Side-chain swaps in an antibody Fv against a phage protein

The target is the SMODS-associated and fused to various effectors domain-containing protein from unclassified Caudoviricetes.

Target sequence: MTQTPPTVYVVQENPRINYTPAEKFGIVKFLTADEYSPSQHSIRNKRILEDVIRGLANFDPDRDYIVLSGNPIVMSFAFSLVLQRKGYLKALWYQSMDRDYVEVSFNPRTVLDLAD

Starting Fv, numbered sequentially along each chain: VH: EVKLHQSGAELVNPGASVKISCKAPGYSLTVYAMEWVKQRPGHGLEWIGEIIHGWDYRNYNEKFKDKATFTADTSSNTAYMQLSSLTSDDSAVYYCAKGDLLYWGQGTTVTVSS VL: DIELTQSPSSMYASLGERVTITCKASQDVKYEVNWFQQKPGKSPKTLIYHARYLADGVPSRFSGSGSGQDYSLIISSLEFEDMGIYYCLQNFYRPPTFGGGTKLELK

The two are predicted to dock like this:
Amino acid sequence: MTQTPPTVYVVQENPRINYTPAEKFGIVKFLTADEYSPSQHSIRNKRILEDVIRGLANFDPDRDYIVLSGNPIVMSFAFSLVLQRKGYLKALWYQSMDRDYVEVSFNPRTVLDLAD
Amino acid sequence: EVKLHQSGAELVNPGASVKISCKAPGYSLTVYAMEWVKQRPGHGLEWIGEIIHGWDYRNYNEKFKDKATFTADTSSNTAYMQLSSLTSDDSAVYYCAKGDLLYWGQGTTVTVSS
Amino acid sequence: DIELTQSPSSMYASLGERVTITCKASQDVKYEVNWFQQKPGKSPKTLIYHARYLADGVPSRFSGSGSGQDYSLIISSLEFEDMGIYYCLQNFYRPPTFGGGTKLELK
């Protein structure tokens, strides 16, 4: 019996995206539904980044996934936080041709082993 | 599985401070969050805030930002919450919790004498 | 802050009865609802997380459902040890907030 099922983190929810194909990898969890503003000093931006911090506080790099989507600034922030755990993470990359997600490992030693 | 163990009950005078400990063996306080919750009899539960020590990150509920202070000692794997300027409204049971409020300590009762 | 309205605030039920407790959030909380049980003098025990997933060690008679603003905890066949207070919480918006509780008593 699995003690804790995997979590699939969608850092920023886009309500126009169907995340159902990601559910086969685990429980889909959204960290923020708000849009990151171009203004660097926005109160909204600070709240968004704090939501990401709190939402990823229990991320387990051996179990969990991050979906590759959303604002590049917010995604880069999220990657920076979770890579502090073990220096690697697993991501899910949407393939529009297949309408499905594939797993991608972010680890220098294994990134070059992707043969596709 | 991580077991959270909190310090024992406290009886304190108004205006004093108290420091509650939460030991979390096997749970890295450097990179994972510890959360704190207040429960008063008949008043329900209120989230006080959280700490991720290695990220130098502390987030307090606005209601508690002038009341509570979070620290941690990674060598003993112990989180702490200090409550200052105690009043009778601070008499409550205080919990530490982890895993997005999934796993809870046994609670620490603080009683502020009048 | 997100307001959670729990219903009923208290109830009596018989052994073997199906019990449903509801939790309505003031906004869509994206399935980030947990249910926990608290017995007198004891710490909270999580039953359900992420609206519908059963926590480890929790009997299968407990289940959860819901989406958006409306969530439910279901006990399919009440047992004696199920007496206590049940709470929902939402953990999508900060600060996390709690329902007012539902006291469940044997009829």

All structures and binding outcomes here come from computation, not measurement.

The VH A33L/Y57F mutant is a keeper, predicted to bind better than the starting design. In CDR-H2, Tyr57 rests only on target Ile53, whereas Phe57 also covers target Glu50 and Arg54. In CDR-H1, Ala33 grazes target Ala57, and Leu33 extends that light touch to target Arg54 and Asn58. Broader packing on this helix may outweigh the loss of hydrogen bonds from VH Tyr27 and Asp100 to target Asn58. This becomes the running best.

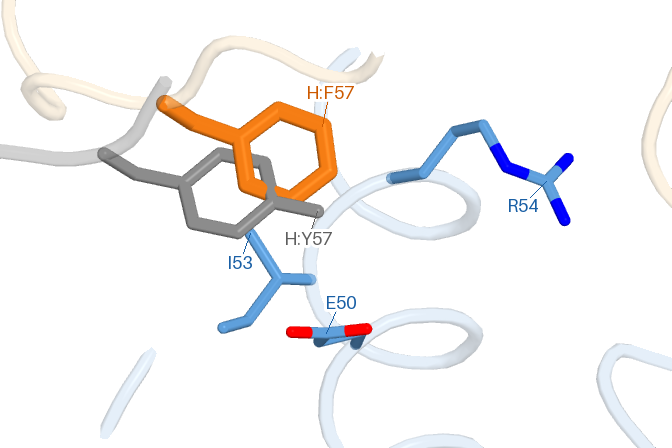
VH Y57F beside target Glu50, Ile53 and Arg54, with the old side chain gray, the new one orange and target residues blue. These views use one predicted model apiece and draw its polar contacts as dashes; the text goes by what most predictions agree on, which may be fewer bonds.

For VH D100Q with VL F92H, the predicted call is reduced binding. In CDR-H3, Gln100 trades a salt bridge to target Lys29 for a hydrogen bond, and reaches the target's Arg54 backbone and Ala57. In CDR-L3, His92 gives up the phenylalanine's packing on target Phe30, Thr32 and Ala33. Losing either the charge pair or the hydrophobic contact could explain it.

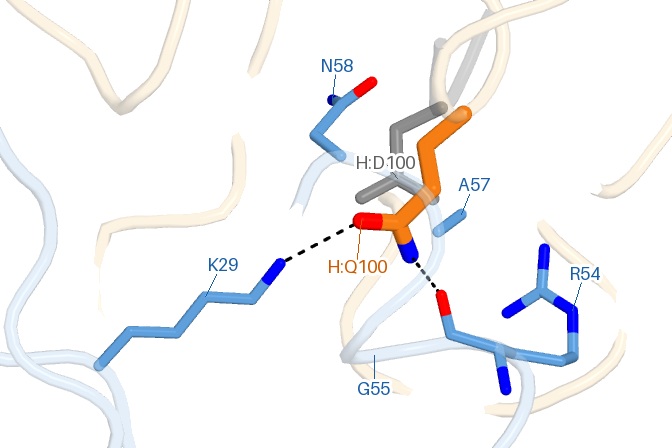
VH D100Q near target Lys29, Arg54 and Ala57, with the old binder laid onto the new pose.

It seems from the model that VH Y32F with VL E32S binds about as strongly as the running best. In CDR-H1, Phe32 only brushes target Asn58, where tyrosine packs, and in CDR-L1, Ser32 loses the glutamate's contact with target Lys29. Neither contact appears essential, and neither swap is kept.

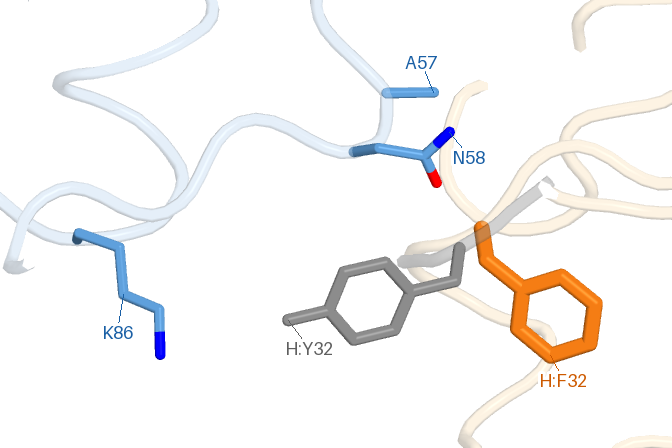
VH Y32F with target Ala57, Asn58 and Lys86.

As for VH Y32W/G54S with VL F92L, the Fv ends up with far worse predicted binding. Beforehand, VH Tyr32 lies against target Asn58, VL Phe92 covers the target's Phe30 patch, and VH Gly54 in CDR-H2 has no stable contact. The mutant cannot be placed reliably on the target, so there are no new contacts to explain the drop.

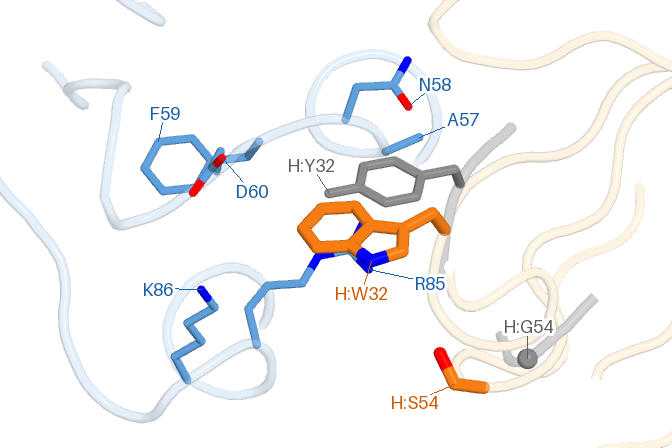
VH Y32W/G54S with target Ala57, Asn58, Arg85 and Lys86.

VH L29S/G99N with VL P96A, compared with the running best, is predicted to enhance affinity greatly. The direct changes are too modest to explain this. Ser29 in CDR-H1 just reaches target Arg85, which leucine does not; position 99 in CDR-H3 still grazes target Asn58; and position 96 in CDR-L3 stays off the target. Perhaps the loops settle differently, since VH Val31 now packs against target Arg85 in place of VH Trp55, and VH Ile52 gains target Ile53 and Arg54. All three swaps carry forward.

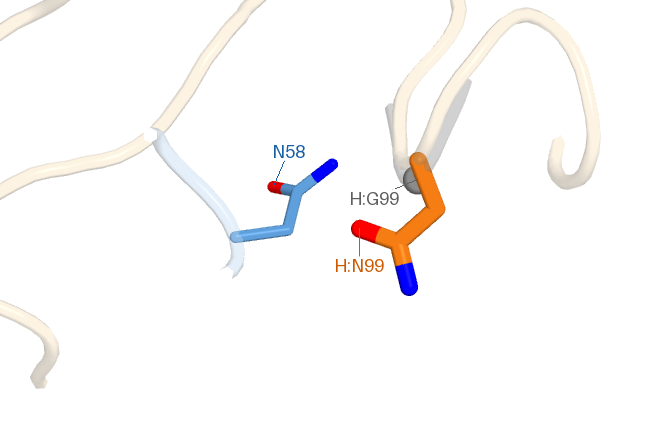
VH G99N with target Asn58.

The VH F57Y/N99G mutant brings no predicted gain or loss, and the running best stands. Tyr57 holds target Ile53 and Arg54 but loses target Glu50, while Gly99 skims target Asn58 as asparagine does. Both swaps restore starting residues, so unless their effects cancel, the earlier gains probably owe more to the swaps that accompanied them.

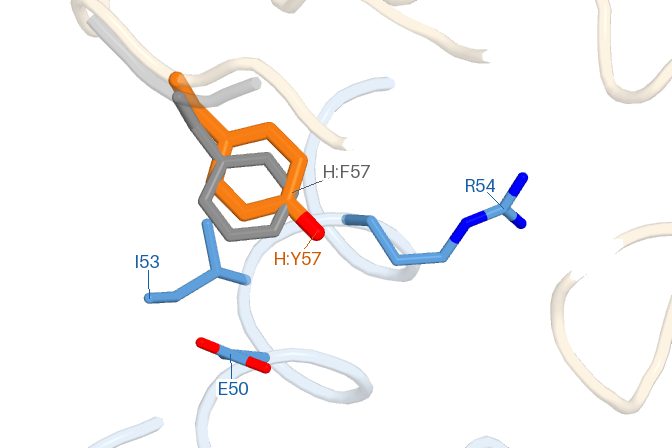
VH F57Y with target Glu50, Ile53 and Arg54.

For VH S29I with VL F92W/R94H, the prediction is sharply reduced binding. VH Ile29 loses touch with target Arg85, and VL Trp92 exchanges target Ala33 for Leu31. VL His94 replaces a close like charge with a hydrogen bond to target Arg54, which looks helpful, but VH Glu35 loses its salt bridge to that same arginine. That loss may matter more.

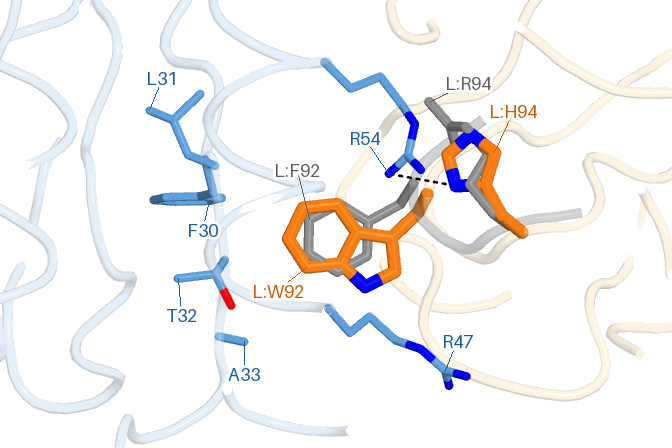
VL F92W/R94H with target Phe30, Leu31, Thr32, Ala33 and Arg54.

VH I52V/H53L seems, as modelled, to bind more strongly than the running best. In CDR-H2, the smaller Val52 lets go of target Ile53 while keeping Arg54 and Ala57, and VH position 53 makes no lasting contact as either residue. VH Leu33 now packs against target Arg54, so trimming a neighbor may let the helix sit closer. Both swaps are kept.

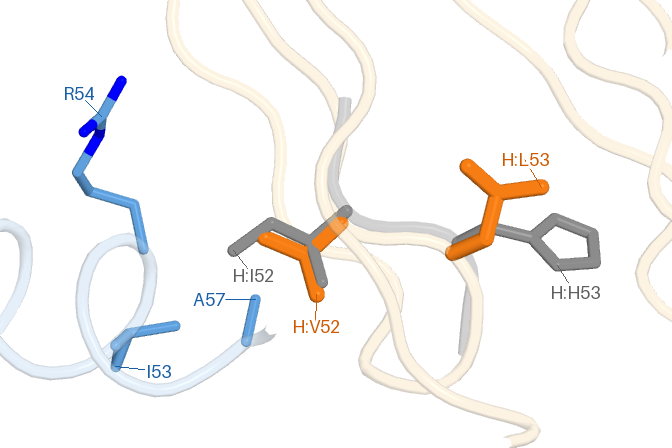
VH I52V/H53L with target Ile53, Arg54 and Ala57.

As for VH S29W with VL D56V, predicted binding ends up worse. In the running best, VH Ser29 hydrogen-bonds to target Arg85 and VL Asp56, in CDR-L2, rests on target Thr2. Neither hydrophobic replacement holds its contact. Target Arg54 also loses VH Leu33, Glu35 and Val52, suggesting that the disturbance spreads.

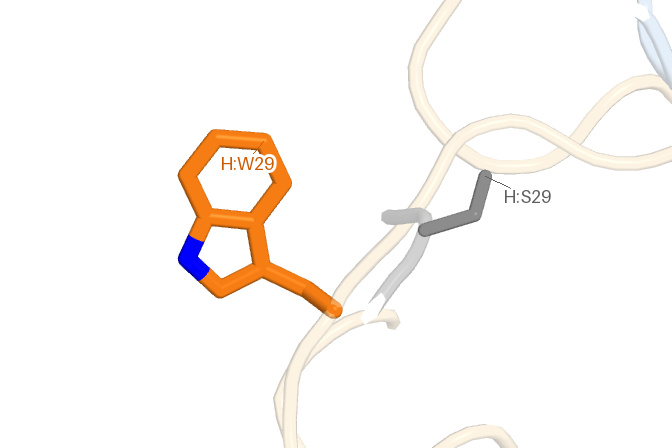
VH S29W, with the old binder laid onto the new pose and no target residue near enough to draw.

VH V52F with VL Y53F/F92Y is predicted to reduce affinity greatly against the running best. The original residues all pack: VH Val52 on target Arg54 and Ala57, VL Tyr53 in CDR-L2 on target Ile27, and VL Phe92 on target Phe30 through Ala33. No trustworthy pose emerges for the mutant. A ring in place of valine might crowd the helix, but that is a guess.

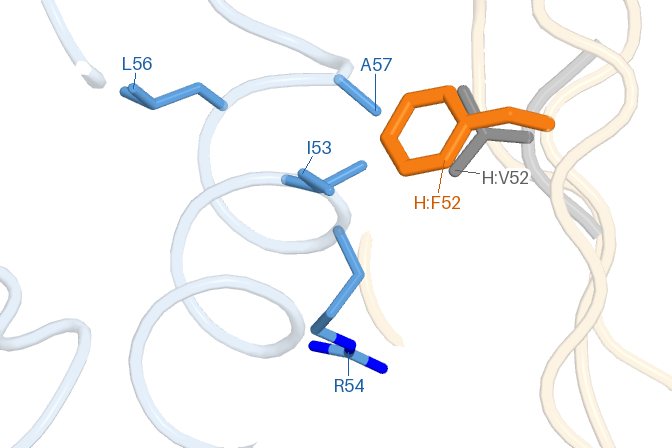
VH V52F laid onto the earlier design's pose, with target Ile53, Arg54, Leu56 and Ala57.

The VL Y53R/R94S mutant is one to drop, with far worse predicted binding. It puts a charge where VL Tyr53 meets the hydrophobic target Ile27, and removes VL Arg94, which pairs with target Asp51 and lies along target Arg54. Either could be costly, though the mutant's placement is too uncertain to tell.

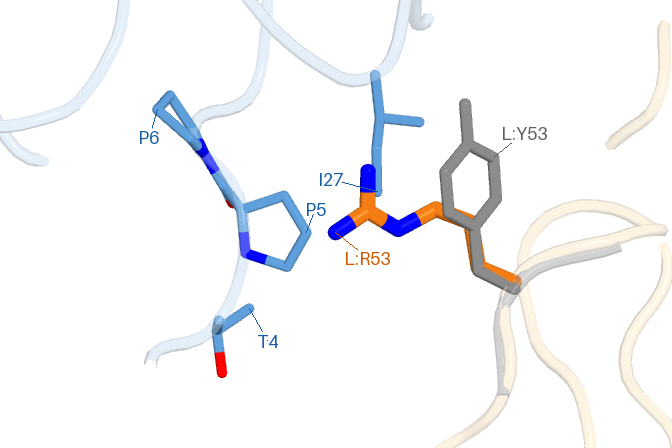
VL Y53R laid onto the earlier design's pose, with target Thr4, Pro5, Pro6 and Ile27.

For VH Y32V/F57I with VL Y53S, the computed call is much weaker binding. VH Val32 loses the tyrosine's faint contact with target Ala57 and Asn58, VH Ile57 keeps target Ile53 but not target Glu50, and VL Ser53 scarcely reaches target Ile27. The smaller side chains probably bury too little surface, and a new salt bridge from VL Arg94 to target Glu50 does not compensate.

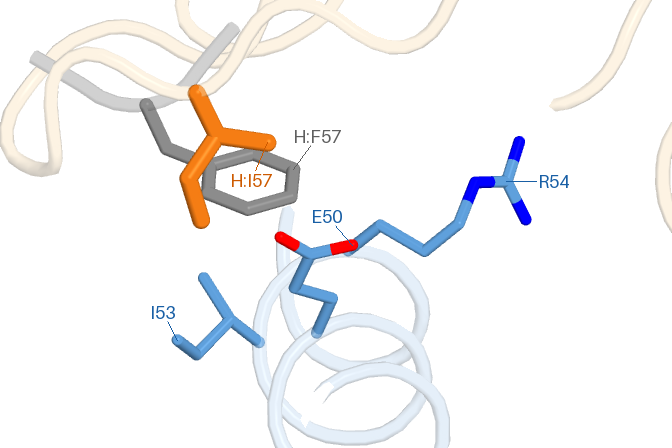
VH F57I with target Glu50, Ile53 and Arg54.

It seems from the prediction that VH V31L with VL F92L binds far less strongly than the running best. In CDR-H1, Leu31 still packs against target Arg85, but loses the backbone hydrogen bond to it and the contact with target Ala57. VL Leu92 only skims the patch that phenylalanine covers. The salt bridges from VH Glu35 and Asp100 to target Arg54 go too, so shape appears to matter beyond hydrophobicity.

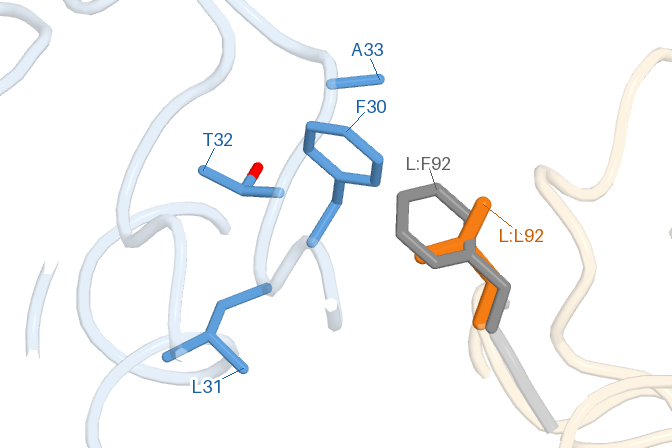
VL F92L with target Phe30, Leu31, Thr32 and Ala33.

As for VH W55Y/F57N, the Fv is expected to end up binding worse. In CDR-H2, Trp55 spans target Ile53, Leu56, Ala57 and Leu81. Tyr55 retains only target Ile53 and Leu81, adding a hydrogen bond to target Gln84, while VH Asn57 keeps target Ile53 but loses target Glu50. The polar bond apparently cannot repay the lost packing.

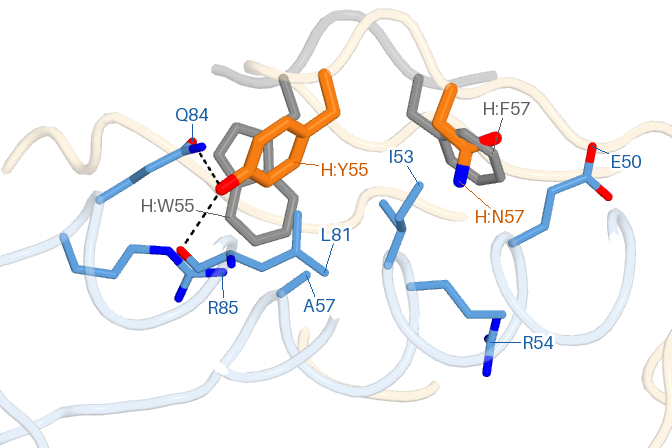
VH W55Y/F57N with target Glu50, Ile53, Ala57, Leu81 and Gln84.

VH Y103T with VL F92M, compared with the running best, is predicted to reduce affinity. In CDR-H3, Thr103 loses a glancing contact with target Thr4. VL Met92 holds target Phe30 and Thr32 but not Leu31 or Ala33, perhaps because a flexible chain fills the site less well than a ring. Salt bridges to target Arg54 and Asp51 also disappear.

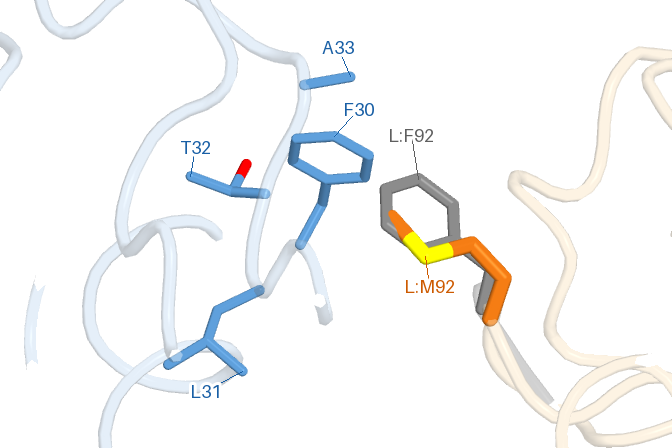
VL F92M with target Phe30, Leu31, Thr32 and Ala33.

The best design overall carries VH L29S/A33L/I52V/H53L/Y57F/G99N and VL P96A, and is predicted to bind far better than the start, with a confidently modelled interface.

Final sequence: VH: EVKLHQSGAELVNPGASVKISCKAPGYSSTVYLMEWVKQRPGHGLEWIGEIVLGWDFRNYNEKFKDKATFTADTSSNTAYMQLSSLTSDDSAVYYCAKNDLLYWGQGTTVTVSS VL: DIELTQSPSSMYASLGERVTITCKASQDVKYEVNWFQQKPGKSPKTLIYHARYLADGVPSRFSGSGSGQDYSLIISSLEFEDMGIYYCLQNFYRPATFGGGTKLELK

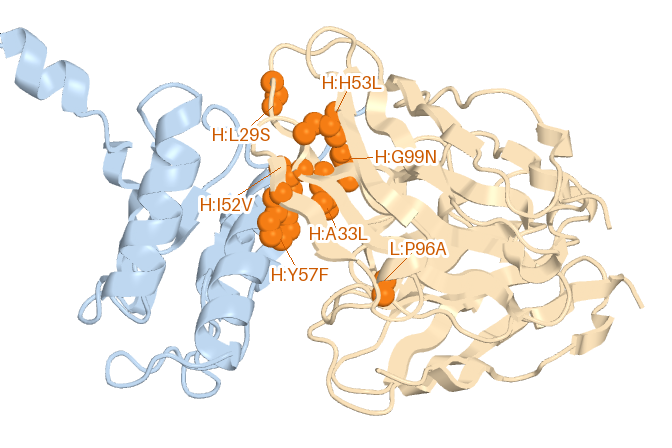
The whole final complex, with the target pale blue, the binder pale orange and side chains that differ from the start as orange spheres.

Since every mutant combines swaps, preferences at single positions remain inferences. On the target's helical face, around Ile53, Ala57 and Leu81, the predictions favor fitted hydrophobic packing: tryptophan at VH 55, phenylalanine or tyrosine at VH 57, a compact valine at VH 52 and leucine at VH 33. They favor acidic partners for target Arg54, namely VH Glu35, Glu50 and Asp100, the last also pairing with target Lys29. Near target Arg85, they favor a small polar serine at VH 29 and valine at VH 31.

In VL, they favor Phe92 against target Phe30 through Ala33, and the rings of Tyr49, His50 and Tyr53 around target Ile27. VL Lys30, Arg52 and Arg94 add salt bridges to target Glu13, Glu23 and Asp51, respectively. They disfavor bulky hydrophobics at VH 29, shrinking the well-packed aromatics, replacing VL Phe92 or Tyr53 even with similar residues, and swaps that pull the acidic side chains away from target Arg54.